# A minibinder at the surface of a YCII-related protein

A phenylalanine projected from a helix of the target, a YCII-related domain-containing protein from Bacillales, and the starting minibinder gathered a leucine, a proline and a tyrosine around its ring. The 92-residue binder met the site mainly through its fourth and fifth strands and the loop between them. All structures and binding outcomes here were predicted in silico, not measured.

Target sequence, possibly one domain of the protein: MDGLQQYLYKIRLAPRLLDPANWTDKEHEIVGEHFRYLQKLLADNRLILAGRTQNMDETTFGIAIFLAESEEAARRVMENDPAVRQNVMTAELYPYRVALYNSEWE

Starting binder: GEKKKRRVIVIYIAEDGEEEEVEVPEEEVKYRPEYPYKLLLIENDDGTFDVLLWHKYGLGPLFYVPNVTLEEARKIAKEVVEEVKEELKKQQ

Modelled complex:
């Protein structure tokens, strides 16, 4: 963990995809690729946690909390997310710090 | 193996709460716009299942429980289906 810092990126659907008429099979595939991208980060021990809110309205968002060597490296991780890169989701990067956690949560 | 076909049990849930269950290879799971939700039970190589709930227009799965037995997956699926039906009623 030496030299690794914590970052968060927050994601939302691109505004055009708030309209159901603008979804095609391609967008559905890209959201699937997005989930697999996060699973790879987890397998590589770079992901601390990822999740999404459970509300179904336009304010729903997701987060990924992860480790990177620098802000520049962290931004690359965010921008390489297939959903971000292909404009299915918008994303914002934040330096972060996990302050409390439950090591026995299951 | 390159052409490993993971079996998936898919429970499609319609706006009126009607369910359709199919079992297909993973690559044959279809997007079906008349079903706002689909619940997947995906068989892993070790015989455990991952349980995922998808909404047709979302950021990713609403629900994900990896590596449970089929019996556990079915219990989870029943509970999740009831929760989805309650959510669909609220949206009317």
């Amino acid at each position: 963990m030496d030299g690794l810092q914590q970052y968060l990126y927050k994601i939302r659907l691109a505004p055009r995809l708030l309209d159901p008429a603008n979804w095609t099979d391609k967008e559905h595939e890209i959201v699937g690729e997005h989930f697999r991208y996060l699973q790879k980060l987890l397998a590589d021990n770079r992901l601390i946690l990822a999740g999404r809110t459970q509300n179904m309205d336009e304010t729903t968002f997701g987060i990924a909390i992860f480790l990177a060597e620098s802000e520049e490296a962290a931004r690359r991780v965010m921008e390489n997310d297939p959903a971000v890169r292909q404009n299915v989701m918008t994303a914002e990067l934040y330096p972060y710090r996990v302050a409390l956690y439950n090591s026995e949560w299951e | 193996g390159e052409k490993k076909k993971r079996r998936v049990i898919v429970i499609y849930i319609a706006e009126d709460g009607e369910e359709e269950e199919v079992e297909v290879p993973e690559e044959e799971v279809k997007y079906r716009p008349e079903y706002p939700y689909k619940l997947l039970l995906i068989e892993n190589d070790d015989g455990t299942f991952d349980v995922l709930l998808w909404h047709k227009y979302g950021l990713g799965p609403l629900f994900y429980v990896p590596n449970v037995t089929l019996e556990e997956a079915r219990k989870i699926a029943k509970e999740v289906v009831e929760e989805v039906k309650e959510e669909l009623k609220k949206q009317q």

That phenylalanine was target Phe35, and its binder partners were Leu52, Pro61 and Tyr64. Each round made substitutions in the baseline, meaning the best design up to that point, and was judged against it.

## The binder loop and its flanking strands

In round 1, Y57G with L62Y rendered the binder neither more nor less potent in predicted binding. Binder Tyr57, in the loop, had rested against target Pro20 and Trp23, whereas glycine only grazed Leu13, Trp23 and His28. The backbone hydrogen bond between binder Lys56 and target His28 also disappeared. On strand 5, Tyr62 kept the leucine's contacts with target Arg52 and Gln54, reached Met56, and hydrogen-bonded to Arg52. A gain may have offset a loss, but neither substitution was tested alone. The starting design remained the baseline.

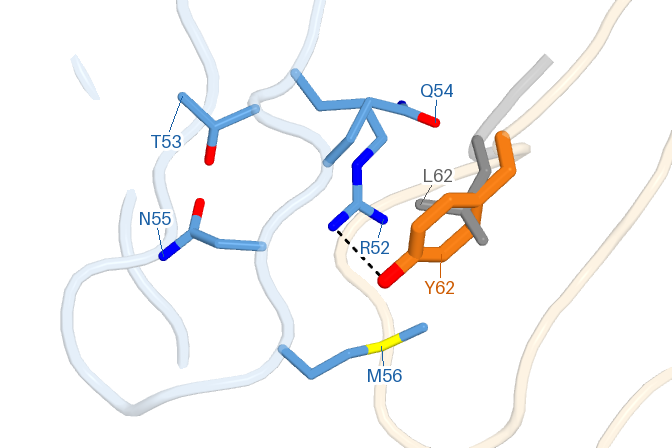
L62Y is shown with the old side chain in gray, the new one in orange, and target residues Arg52 through Met56 in blue. The close-ups each come from a single predicted structure, whose polar contacts are dashed; the description keeps to bonds found in a majority of the models.

Round 2 made the double mutant L59G and P61V, and predicted binding was greatly diminished. Binder Leu59 had nestled among target Arg12, Leu13, Thr60, Phe61 and Met89, while Pro61, further along the loop, lay against Phe35. The variant could not be placed reliably on the target, so its contacts were unknown. Glycine would leave the leucine's largely nonpolar niche empty, and valine would lack proline's backbone constraint, though this round could not separate the two effects.

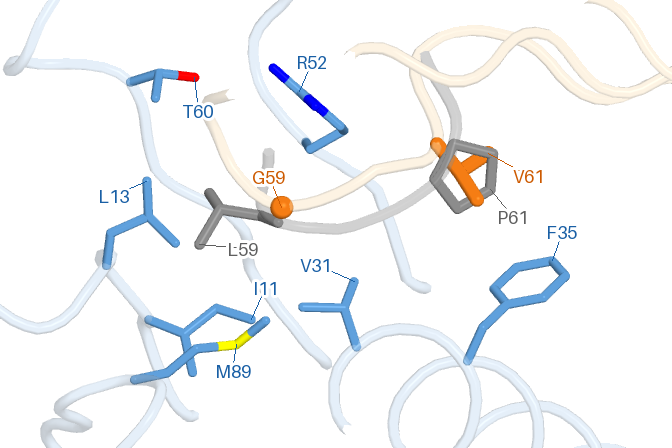
L59G and P61V are laid onto the baseline's pose, near target Leu13, Phe35, Thr60 and Met89.

My read on round 3, W54F with P61Y, was a large loss in predicted affinity. Binder Trp54, on strand 4, had covered target Val31, and Pro61 had met Phe35. No dependable complex emerged. Phenylalanine offers less surface than tryptophan, and tyrosine is much bulkier than proline, so either could have spoiled the fit against this helical part of the target.

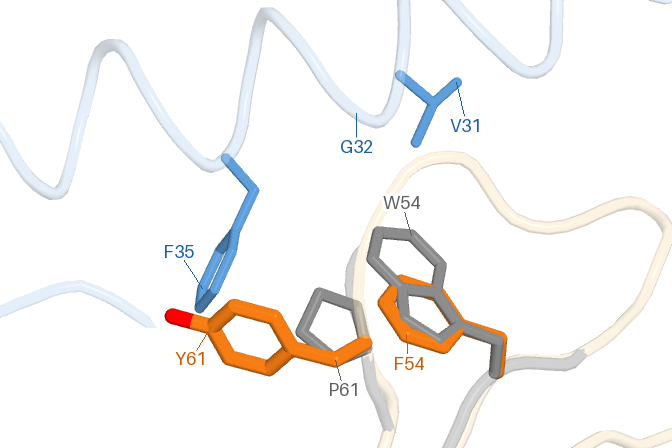
W54F and P61Y are overlaid on the baseline's pose, beside target Val31, Gly32 and Phe35.

Modelled with the target, the L59W variant of round 4 seemed a far weaker binder. Leucine's seat between target Leu13, Phe61 and Met89 gave way to an uncertain binding geometry. Tryptophan is also hydrophobic, so the likely trouble was a rigid double ring too large for the space.

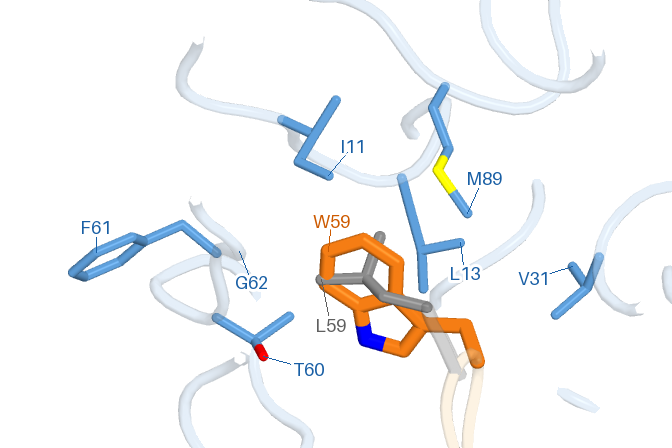
L59W appears among target Ile11, Leu13, Phe61 and Met89.

With G58F in round 5, predicted engagement with the target faded sharply. Binder Gly58 had only brushed target Leu13, Trp23, Val31 and Arg52, and the variant had no convincing placement. Sparse contacts need not mean spare room: glycine may have allowed a close approach, or a loop conformation that other residues adopt poorly.

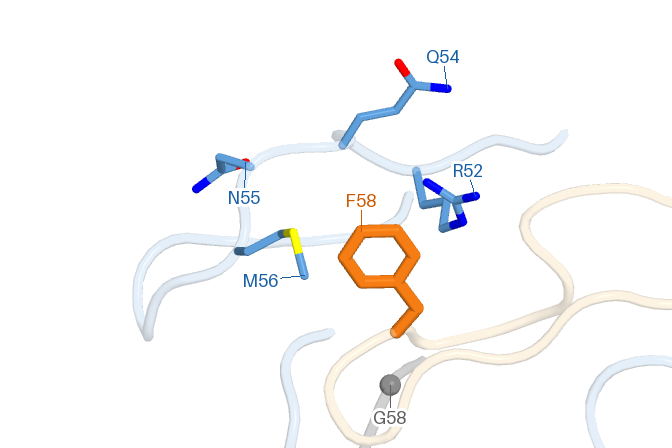
G58F is drawn with target Arg52, Gln54, Asn55 and Met56.

## Strand 5 and the adjoining loop

In round 6, the model estimated that L62Q diminished binding. Binder Leu62 had lain against target Arg52 and Gln54, but the glutamine's contacts could not be established. Both target residues carry nonpolar carbons beneath their polar tips. Leucine, and perhaps the tyrosine of round 1, plausibly covered those carbons better than a flexible amide side chain could.

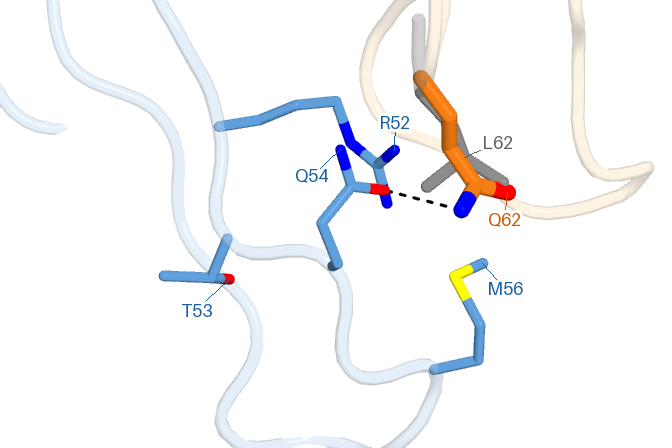
L62Q is shown beside target Arg52, Thr53, Gln54 and Met56.

Y64V, in round 7, was predicted to render the binder less potent. On strand 5, binder Tyr64 had done two jobs, leaning on target Phe35 and hydrogen-bonding to Gln39. The variant's position was unresolved, but valine is short and has no hydroxyl, so it probably compromised both.

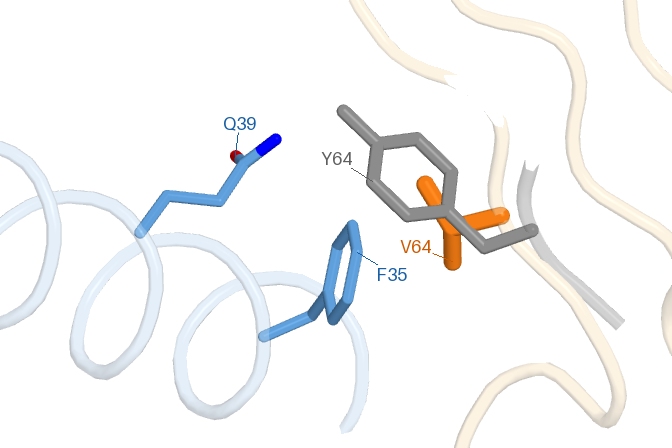
Y64V is shown with target Phe35 and Gln39.

Round 8 produced mutant L59M, and computed binding fell. There was no trustworthy structure to compare with leucine's contacts around target Leu13 and Met89. Methionine is close to leucine in size but unbranched and more flexible, which may explain why it incurred a penalty, yet a smaller one than tryptophan.

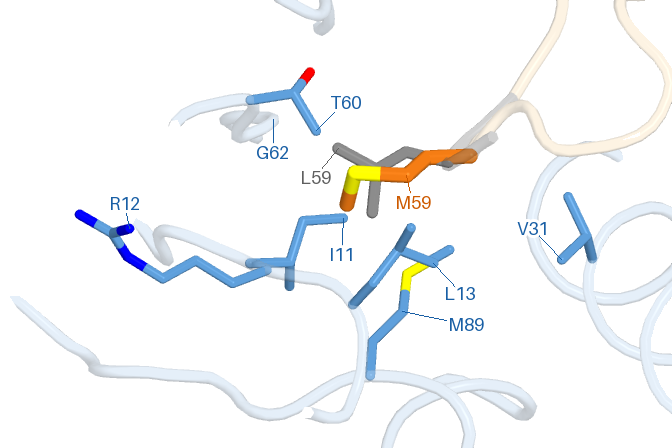
L59M is drawn amid target Ile11, Arg12, Leu13, Thr60 and Met89.

## Around target Phe35

I read P61I, in round 9, as a steep drop in expected affinity. Binder Pro61's contact with target Phe35 had no reliable counterpart in the variant, whose placement was unsettled. Because isoleucine is nonpolar too, this lone substitution suggested that hydrophobicity was not enough. Proline's ring both restrains a loop and sits well against an aromatic face.

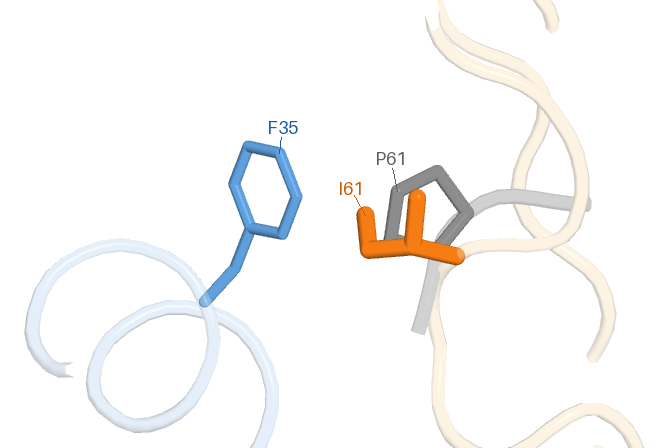
P61I is shown next to target Phe35.

The round 10 variant, P61V with K75E, appeared a much weaker binder when modelled, and no credible complex formed. Binder Lys75, on helix 1, had made no lasting contact with the target, whereas Pro61 had touched Phe35. The proline was therefore the likelier source of the loss, although an effect of the charge reversal could not be excluded.

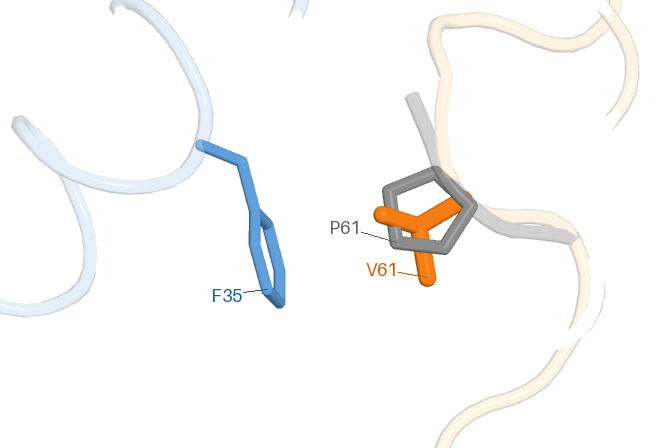
P61V is superimposed on the baseline's pose, by target Phe35.

In round 11, the Y64I variant's predicted engagement weakened. Its arrangement on the target was uncertain, but isoleucine could supply neither the aromatic ring that binder Tyr64 had offered target Phe35 nor a side-chain hydrogen bond to Gln39. As with valine, a purely aliphatic replacement seemed insufficient.

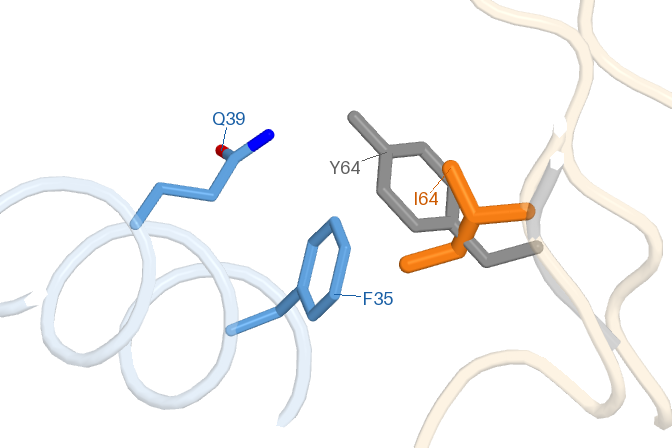
Y64I appears alongside target Phe35 and Gln39.

For round 12, the model estimated that P61Q greatly reduced binding. Glutamine replaced the compact ring against target Phe35 with a flexible polar chain, and no well-defined complex resulted. Every variant lacking binder Pro61 had fared much worse, whether the replacement was aliphatic, aromatic or polar, which pointed to proline's particular geometry. The baseline was still the starting design.

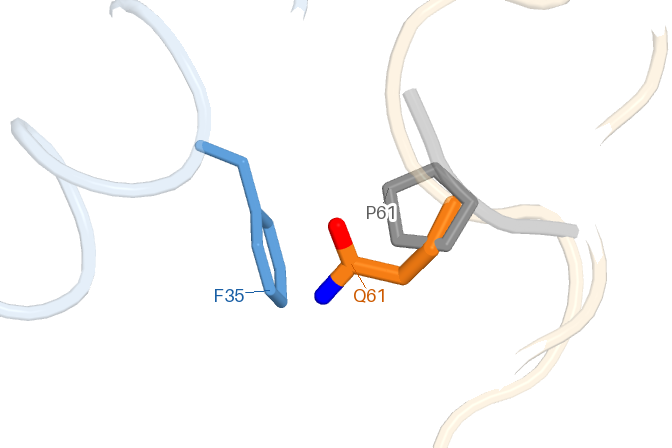
P61Q is laid onto the baseline's pose, with target Phe35 drawn.

## Binder loop positions 56 to 59

Y57H, in round 13, rendered the binder far more potent in the prediction and became the new baseline. Binder His57 lay against target Pro20 and Trp23, just as tyrosine had. The new contacts arose elsewhere: binder Tyr31 reached target Thr24 and Asp25, and binder Lys38 hydrogen-bonded to target His28. The smaller ring may have let the binder settle closer while preserving the packing that glycine had given up in round 1.

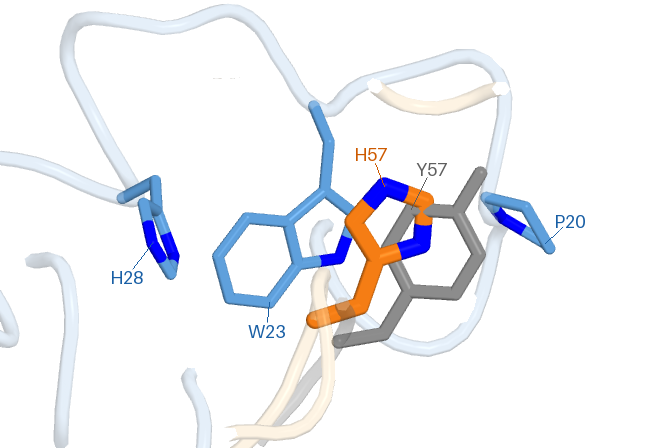
Y57H is shown with target Pro20, Trp23 and His28.

Round 14 made mutant L59M again, now alongside His57, and predicted binding was diminished. Binder Met59 kept target Arg12, Leu13, Phe61 and Met89 as neighbours, lost Thr60, and added Ile11 and Arg52. Meanwhile, binder Leu62 lost the packing on target Arg52 and Met56 and the backbone hydrogen bond to Gln54 that it had in the baseline. Accommodating the longer methionine apparently disturbed the adjacent strand, and Leu59 was retained.

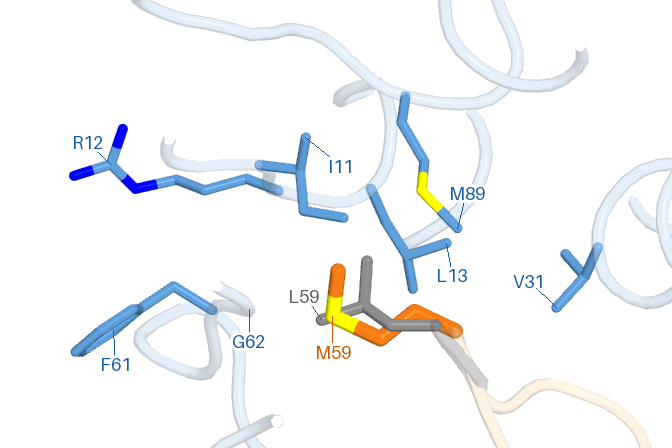
L59M appears with target Ile11, Arg12, Leu13, Phe61 and Met89.

My read on K56I, in round 15, was a gain in predicted affinity, and it joined Y57H in the baseline. Binder Ile56 kept the lysine's backbone hydrogen bond to target His28, and binder Trp54 now also pressed against that histidine. A beta-branched residue may have steadied the start of the loop, though removing the positive charge could also have mattered.

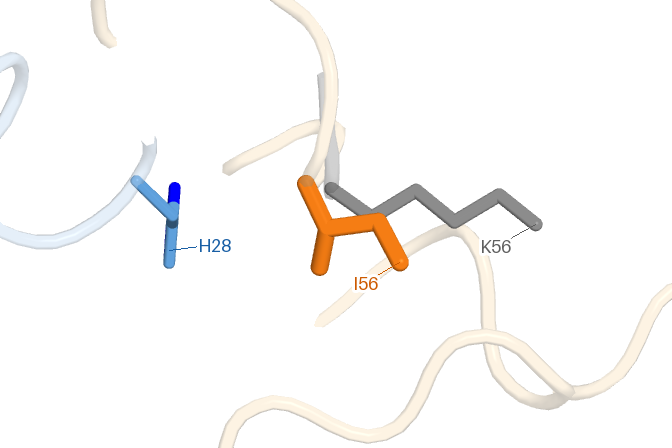
K56I is drawn beside target His28.

## Strand 4 and target Met56

Modelled in complex, the round 16 variant, H55F with E83K, seemed a stronger binder, and both substitutions were carried forward. On strand 4, binder Phe55 rested on target Met56, as histidine had. Binder position 83, on helix 1, had no persistent target contact before or after. A nonpolar ring plausibly suited methionine better, but the unchanged contacts did not explain the gain, and neither substitution was isolated.

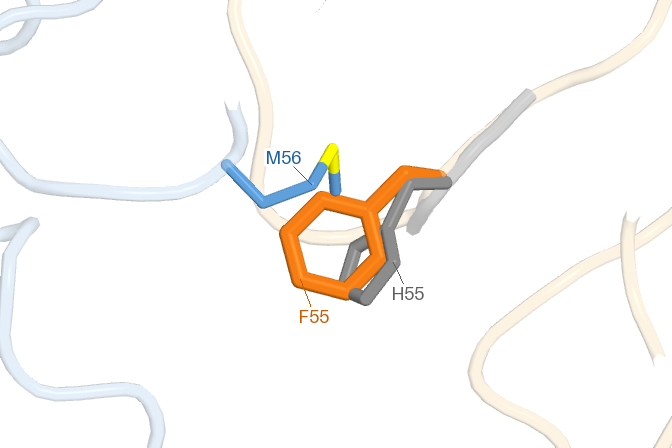
H55F is shown next to target Met56.

## The interface as a whole

The best design overall carried H55F, K56I, Y57H and E83K. Its predicted binding was far better than that of the starting design, and its interface was modelled with confidence.

Final binder: GEKKKRRVIVIYIAEDGEEEEVEVPEEEVKYRPEYPYKLLLIENDDGTFDVLLWFIHGLGPLFYVPNVTLEEARKIAKEVVEKVKEELKKQQ

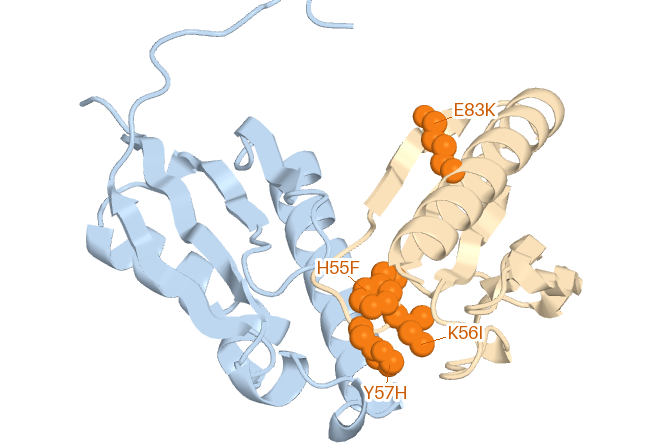
The whole final complex is shown with the target in pale blue, the binder in pale orange, and the side chains that differ from the start as orange spheres.

The predictions favored a loop with a precise shape: glycine at binder position 58, leucine at 59 to fit among target Leu13, Phe61 and Met89, and proline at 61 against target Phe35. Binder Gly60 added a backbone hydrogen bond to target Arg52 and binder Leu52 flanked Phe35, though neither was varied. On strand 5, the predictions favored nonpolar surface at 62 to cover target Arg52, and tyrosine at 64 to engage both Phe35 and Gln39.

On the side facing target Trp23 and His28, they favored a compact histidine ring at binder position 57 and isoleucine at 56, with binder Tyr31, Lys38 and Trp54 also gathered around His28. Phenylalanine at 55 was favored only as tested, together with Lys83. The changes to avoid, by these predictions, were replacing Pro61, putting a bulky ring at 58 or 59, exchanging Leu59 even for methionine, placing glutamine at 62, and trading Tyr64 for a short aliphatic side chain.